# Nanobody mutations against an archaeal TusA family sulfurtransferase

The starting design was a 120-residue nanobody (VHH) docked against strands and a helix of an archaeal sulfurtransferase TusA family protein. All structures and binding effects described here were computed, and none was measured.

Target sequence: MSAGEGVGGGRGDRGGIPAGDYSVVAELDISGRSRKCVDSPLVSLTRAMSALRPGEAVLVRFDPERTPARAIRLMATKRGLGFAILSAGEVHSCLIYSPR

Starting nanobody: DVQLVESGGGLVQPGGSLRLSCAASGDISGLGPMGWYRQAPGKQRELVATITIGGITYYADSVKGRFTISRDNAKNTVYLQMNSLRPEDTAVYYCNAVLEPGDDDLEDYWGQGTLVTVSS

Predicted complex (target, then binder):
């Protein structure tokens, strides 16, 4: 979706941004306390985003105190991916999706 | 000061259908995703379906193909059409809404729940 909206043409996704079903190809939980020192949550998130093909999505569970939703959204949008919050709570969840 | 009012639960035979509704009211500026969760006796609350303000849907695997979530943004109401109901769908169903006044100011709200019983 084009962010520079003042545009009449659609607000891009009511018409231009795909709505509806995405194929969730991975679920990533970056919320928990991990004893693993090999990868950081941001490395895992980057790998999942890089693997997405158009029409695909990854479900991400995260702790907003460790990884703010704003940071995840910026990472997704810089890569041309969509971002949508699905749930909040002690652990939040969001969908990162590759527009068709 | 956000209220979620659920309706539509009840007793139904296996293979039957029910439609749940949940209307959000009050100070709902920034209303974002709405969804349905359920909790069966002795189990943890689990996500059933979520729909974003833009219409993107997500379903738990256990309900894909049988349940359909939709929303009417003019009424701030979410619906769950439940078809081909099974006894394992028996649970209290809770409406959830998330307000997004800013990226990191998420607030979630819950309804009081509506009981769905699927029994022969």
């Amino acid at each position: 979706m084009s962010a520079g909206e003042g545009v009449g043409g659609g607000r891009g996704d009511r018409g231009g941004i795909p709505a509806g079903d995405y194929s969730v190809v991975a679920e990533l939980d970056i919320s928990g306390r991990s004893r693993k020192c090999v990868d950081s949550p941001l490395v895992s998130l980057t790998r999942a985003m890089s693997a997405l093909r158009p029409g695909e999505a990854v479900l991400v569970r995260f702790d907003p105190e460790r990884t703010p939703a704003r940071a995840i959204r910026l990472m997704a949008t810089k890569r041309g991916l969509g971002f949508a919050i699905l749930s909040a709570g002690e652990v939040h969840s969001c969908l990162i999706y590759s527009p068709r | 000061d956000v209220q979620l009012v659920e309706s539509g639960g009840g007793l139904v035979q296996p293979g039957g259908s029910l439609r749940l509704s949940c209307a959000a009211s009050g100070d709902i500026s920034g209303l974002g995703p709405m969804g349905w969760y359920r909790q069966a006796p002795g189990k943890q609350r689990e996500l059933v379906a979520t729909i974003t303000i833009g219409g993107i849907t997500y379903y738990a695997d256990s309900v894909k193909g049988r349940f359909t979530i939709s929303r009417d943004n003019a009424k701030n109401t979410v619906y769950l059409q439940m078809n081909s109901l099974r006894p394992e769908d028996t649970a209290v169903y809770y409406c959830n809404a998330v307000l997004e006044p800013g990226d990191d100011d998420l607030e979630d709200y819950w309804g009081q729940g509506t009981l769905v019983t699927v029994s022969s």

Residues are numbered sequentially along each chain, without an antibody numbering scheme. The nanobody's Pro33 (CDR1) rested on target strand residues Ile85 and Leu86, while Ile56 and Tyr58 (CDR2) covered a neighbouring nonpolar patch. In CDR3, Val98, Glu100, Leu106 and Asp108 lay along the target from Ile85 to Ala88, and Asp103 and Asp104 formed salt bridges with the target's helical Arg73 and Arg70, respectively. Each candidate was made from, and compared with, the best design so far, called the current lead.

## 1. Thr52Leu

Thr52 in CDR2 only grazed the target's Ala84, Ile85 and Leu86. With leucine there, the candidate was predicted to bind far worse. It could not be placed reliably on the target, perhaps because this position needs threonine's compact shape, its hydroxyl, or both.

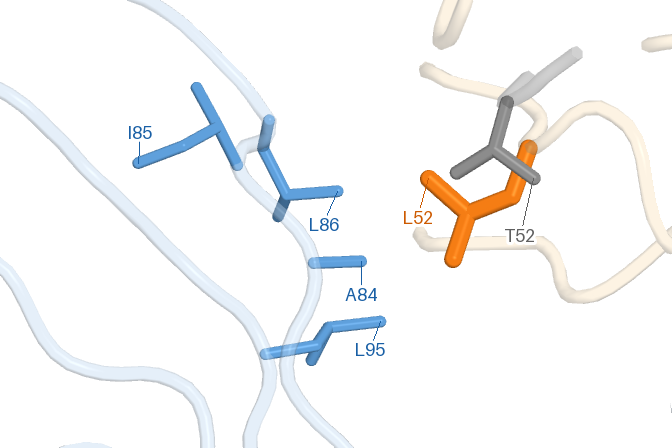
Thr52Leu beside target Ala84, Ile85 and Leu86, with the old side chain gray, the new one orange and target residues blue. Each close-up shows one of several predicted models, with close polar atoms joined by dashes; the text goes by what most predictions agree on, which may be fewer bonds.

## 2. Thr50Asp, Thr52Phe and Tyr58Ile

In CDR2, Thr50 and Thr52 brushed the target strand around Leu86, and Tyr58 lay against target Val24, Leu59 and Leu86. The modelled interaction became much weaker, and no dependable binding mode emerged. A charge beside Leu86 or a bulky ring at position 52 could each have been responsible.

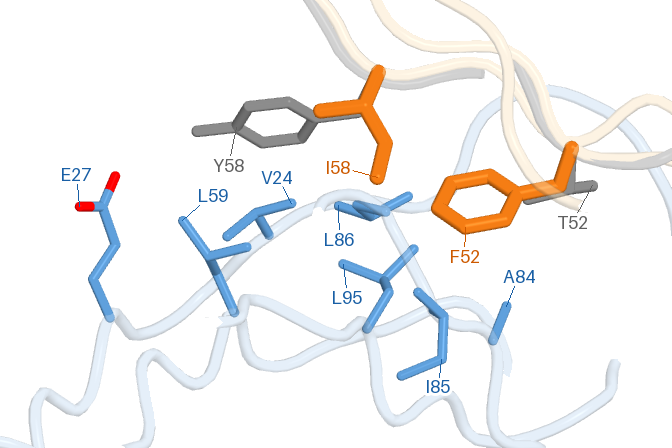
Tyr58Ile and Thr52Phe, overlaid on the earlier pose, with target Val24, Leu59, Ile85 and Leu86.

## 3. Thr52Val, Gly55Asn and Tyr58Arg

Alongside Thr52 and Tyr58, this candidate changed Gly55, which skimmed the target's loop residues Ala19 and Gly20. It was far inferior by the score, with an uncertain placement. Arginine may have suited Tyr58's nonpolar surroundings poorly, although the lost hydroxyl at 52 or lost flexibility at 55 could also have mattered.

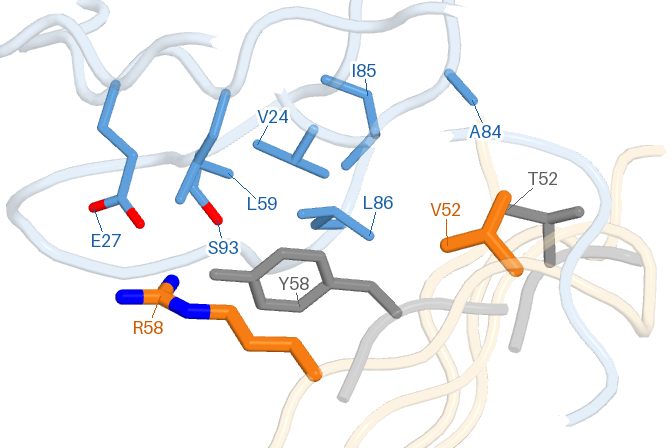
Tyr58Arg and Thr52Val with target Val24, Glu27, Leu59 and Leu86.

## 4. Asp104Val

Asp104 in CDR3 formed a salt bridge with target Arg70 and a hydrogen bond to the backbone of Ala69. The valine candidate was predicted to bind worse. Valine kept no lasting contact with the target, and its inability to make either polar interaction probably explained the loss.

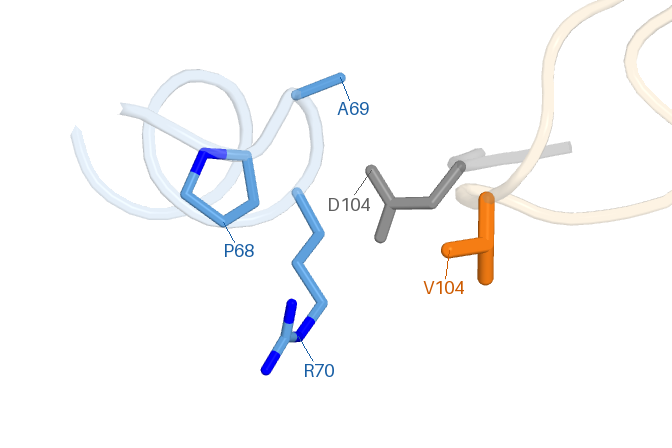
Asp104Val with target Pro68, Ala69 and Arg70.

## 5. Leu106Gly

Leu106 in CDR3 nestled against the target's Ile85, Ala88 and His92. Removing its side chain weakened the modelled interaction sharply and left the docking unresolved. Glycine probably gave up a hydrophobic anchor while also loosening the loop.

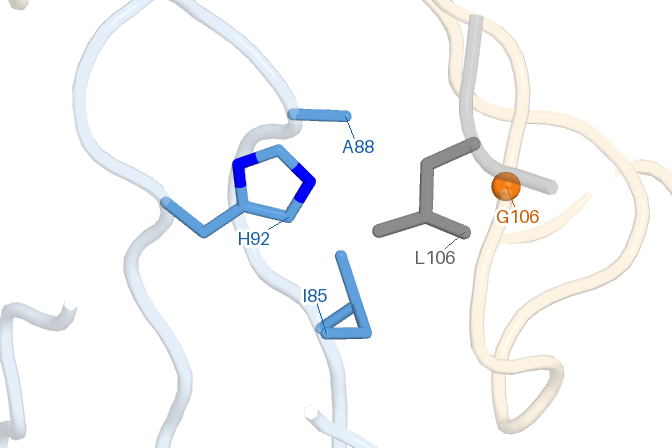
Leu106Gly with target Ile85, Ala88 and His92.

## 6. Pro33Gly, Ile56Leu and Tyr59Arg

Pro33 sat on target Ile85 and Leu86, Ile56 touched target Tyr22 and Tyr97, and Tyr59 in CDR2 had no regular partner. This combination was predicted to bind much worse and yielded no trustworthy complex. Losing proline's rigidity and nonpolar ring was a plausible cause, but was not tested alone.

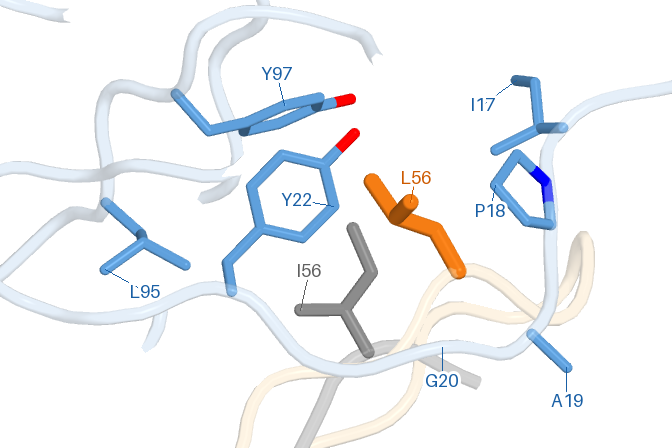
Ile56Leu with target Tyr22, Leu95 and Tyr97.

## 7. Leu106Ile

Leu106, in contact with target Ile85, Ala88 and His92, was exchanged for its isomer. The candidate was superior by the score and became the current lead. Isoleucine kept Ile85 and His92 but no longer rested on Ala88, so added contacts did not explain the gain. Branching closer to the backbone may have improved the fit or steadied CDR3.

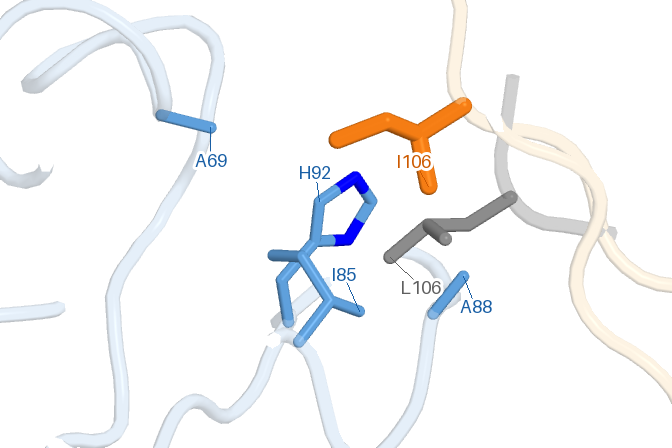
Leu106Ile with target Ala69, Ile85, Ala88 and His92.

## 8. Asp108Leu

Asp108 in CDR3 leaned on Ala88 in a target loop. Leucine made the modelled interaction far weaker, and the nanobody's position became doubtful. That lone contact did not account for the drop; the aspartate may have helped to shape CDR3 or favored an exposed setting.

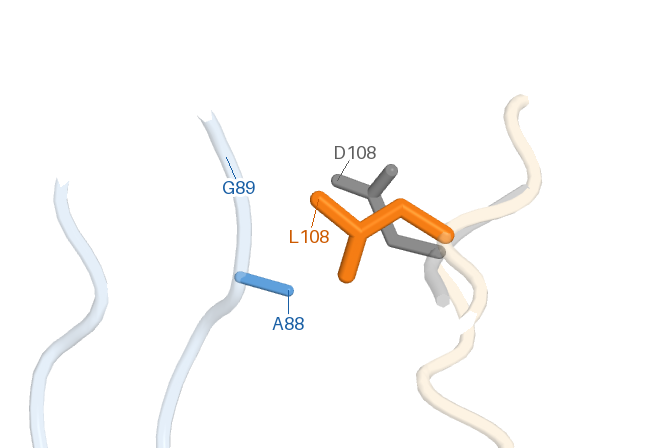
Asp108Leu, overlaid on the earlier pose, with target Ala88 and Gly89.

## 9. Tyr58Ala

In the current lead, Tyr58 covered target Val24, Leu59 and Leu86 and hydrogen-bonded to Glu27. The alanine candidate was inferior by the score. The nanobody moved, bringing Ala58 against target Tyr22 and Leu95. Its Tyr37 gained a hydrogen bond to the target's Leu86 backbone, and its Thr57 bonded to target Asp21 and Tyr22. These apparently did not offset losing the ring, Pro33's hold on Ile85 and Leu86, and Val98's on Ser87.

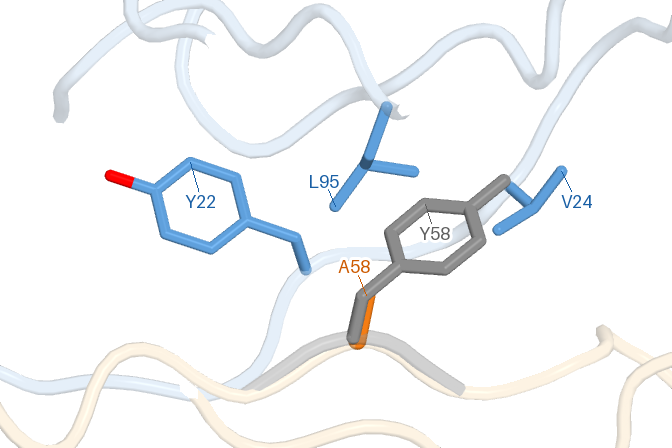
Tyr58Ala, with the old binder overlaid on the new pose, near target Tyr22, Val24 and Leu95.

## 10. Thr50Leu, Thr52Glu and Ile56His

Thr50 now lay against target Leu86 and hydrogen-bonded to its backbone, Thr52 grazed the same strand, and Ile56 met target Tyr22 and Tyr97. Predicted binding was far worse, with no credible docking. Polar residues at 52 and 56 may have clashed with their largely nonpolar partners, though a contribution from Leu50 could not be excluded.

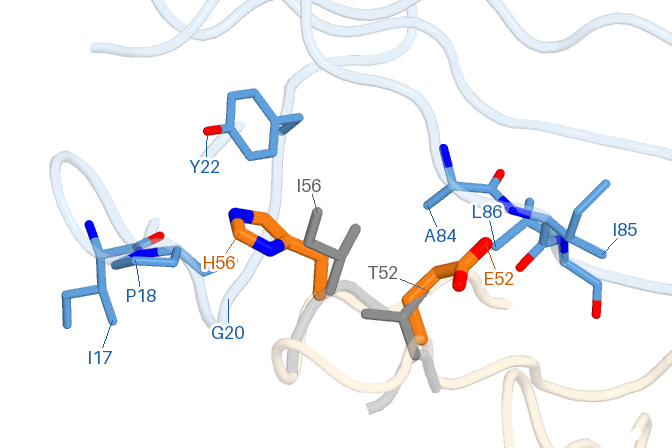
Ile56His and Thr52Glu, overlaid on the earlier pose, with target Tyr22, Ala84, Ile85 and Leu86.

## 11. Thr50Ile, Tyr58Leu and Asp105Asn

Thr50 and Tyr58 both touched target Leu86 and hydrogen-bonded to its backbone and to Glu27, respectively, whereas Asp105 in CDR3 had no consistent contact. The modelled interaction grew stronger, and all three mutations entered the current lead.

In a changed orientation, Ile50 pressed against Leu86, Leu58 lightly touched target Pro18, Val24, Leu59 and Leu86, and Asn105 stayed free. Both hydrogen bonds were gone. Hydrophobic packing at Leu86 may have compensated, but no single mutation could be credited.

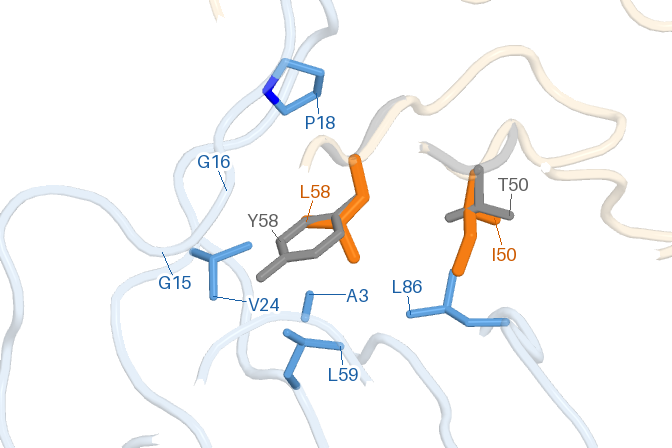
Tyr58Leu and Thr50Ile, with the old binder overlaid on the new pose, near target Pro18, Val24, Leu59 and Leu86.

## 12. Ile53Val

Ile53 in CDR2 made no persistent contact with the target. Shortening it left the score essentially unchanged, and the mutation was not kept. The nanobody settled differently, but valine also found no partner, consistent with a position that contributed little directly.

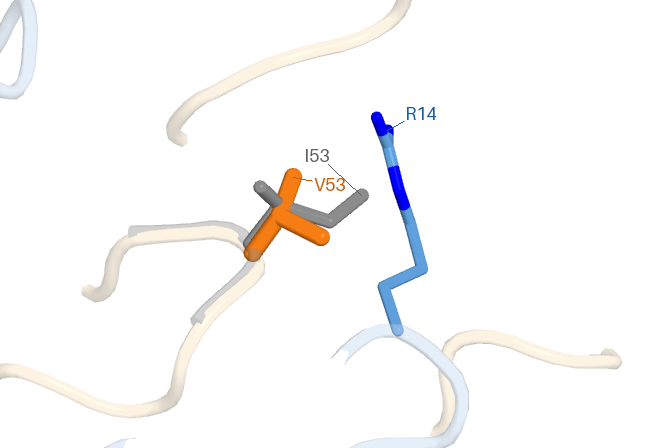
Ile53Val, with the old binder overlaid on the new pose, near target Arg14.

## 13. Gly102Ser

Gly102 in CDR3 likewise had no stable target contact. The serine candidate was predicted to bind better and became the current lead. Ser102 itself stayed clear of the target, but the complex rearranged: the nanobody's Asp103 gained packing against target Ala69 and Arg73, while its Glu100 lost a salt bridge to Arg73. Serine may have acted indirectly by restricting the loop's conformations.

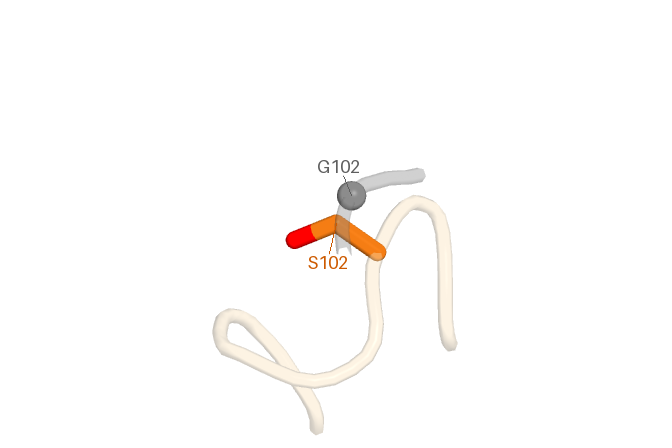
Gly102Ser, with no target residue close enough to be drawn.

## 14. Leu58Met, Glu100Arg and Ile106Leu

By this stage Leu58 rested on target Met1 and Ser2, Glu100 on Ile85, and Ile106 on Ile85 and His92. The candidate proved far inferior by the score. With the nanobody repositioned, Met58 met target Val24, Leu86 and Leu95, Leu106 retained both partners, and Arg100 disengaged. Repulsion from target Arg73 may have contributed, as may reversing the favorable mutation of candidate 7.

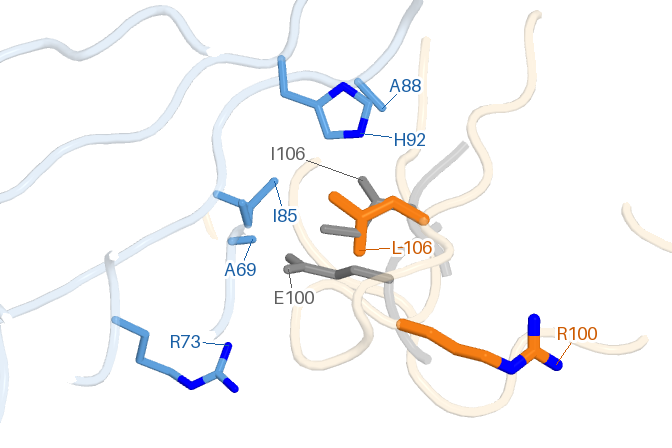
Ile106Leu and Glu100Arg with target Arg73, Ile85, Ala88 and His92.

## 15. Ile56Leu, Leu58Arg and Ile106Thr

Ile56 contacted target Leu95 and Tyr97, Leu58 contacted Met1 and Ser2, and Ile106 contacted Ile85 and His92. Together, the mutations greatly weakened the modelled interaction. In an altered pose, Leu56 added target Tyr22, Arg58 only brushed Glu27, Leu59 and Leu86, and Thr106 kept His92 but lost Ile85. Reduced hydrophobic packing at 58 and 106 was a likely, though not isolated, cause.

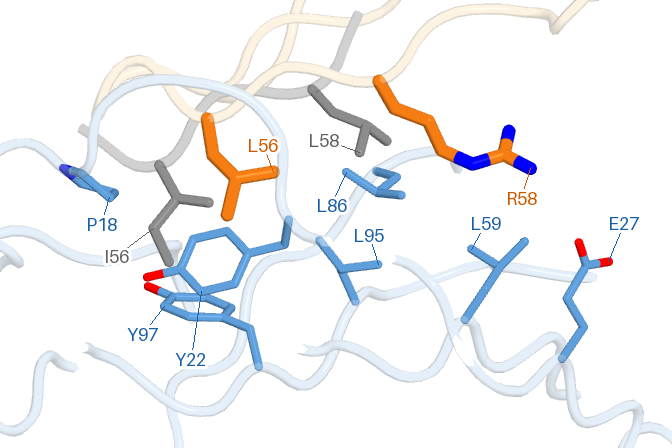
Ile56Leu and Leu58Arg with target Tyr22, Glu27, Leu86, Leu95 and Tyr97.

## 16. Ile50Gln

Ile50 sat against target Leu86. With glutamine, the candidate was predicted to bind far worse and could not be docked with any certainty. A long, flexible, polar side chain probably fitted this site less well than the compact, β-branched isoleucine or threonine.

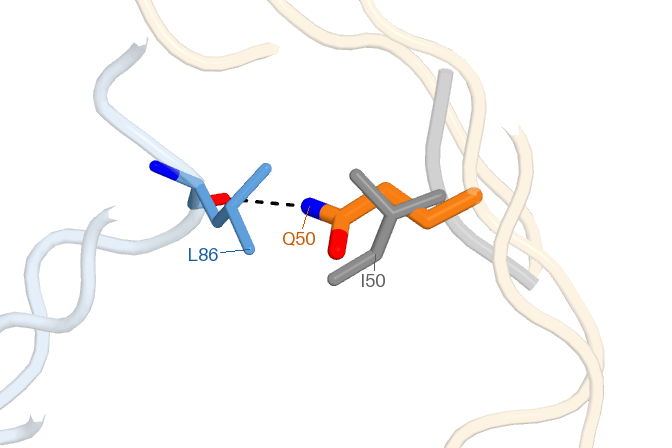
Ile50Gln with target Leu86.

## The best design and what the target favors

Candidate 13 was the best overall, carrying Thr50Ile, Tyr58Leu, Gly102Ser, Asp105Asn and Leu106Ile. It had a confidently modelled interface and was predicted to bind far better than the start.

Final nanobody: DVQLVESGGGLVQPGGSLRLSCAASGDISGLGPMGWYRQAPGKQRELVAIITIGGITLYADSVKGRFTISRDNAKNTVYLQMNSLRPEDTAVYYCNAVLEPSDDNIEDYWGQGTLVTVSS

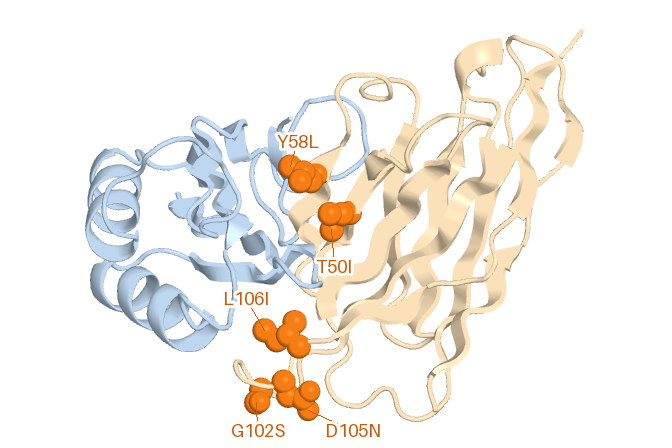
The whole final complex, with the target pale blue, the nanobody pale orange and side chains that differ from the start as orange spheres.

The predictions favored compact nonpolar side chains over the target's strands: Pro33 on Ile85 and Leu86, Ile50 on Leu86, Ile56 on Leu95 and Tyr97, Val98 on Ser87 and Ala88, and Ile106 on Ile85 and His92. At position 106, isoleucine outperformed leucine. Leu58, with framework residues Leu47 and Lys64, met the target's N-terminus, although position 58 changed partners between models.

Near the target's helical arginines, the predictions favored an acidic, possibly less flexible CDR3, with Glu100, Ser102 and an Asp103 salt bridge to Arg73. Asp104 was preferred to valine, though it was not among the final contacts.

Single mutations argued against leucine at 52 or 108, glutamine at 50, alanine at 58 and glycine at 106. Arginine at 58 or 100 appeared only in combinations predicted to bind far worse, making it a less certain liability. Every candidate that replaced Thr52 also fared far worse, so the predictions favored keeping it despite its light contact.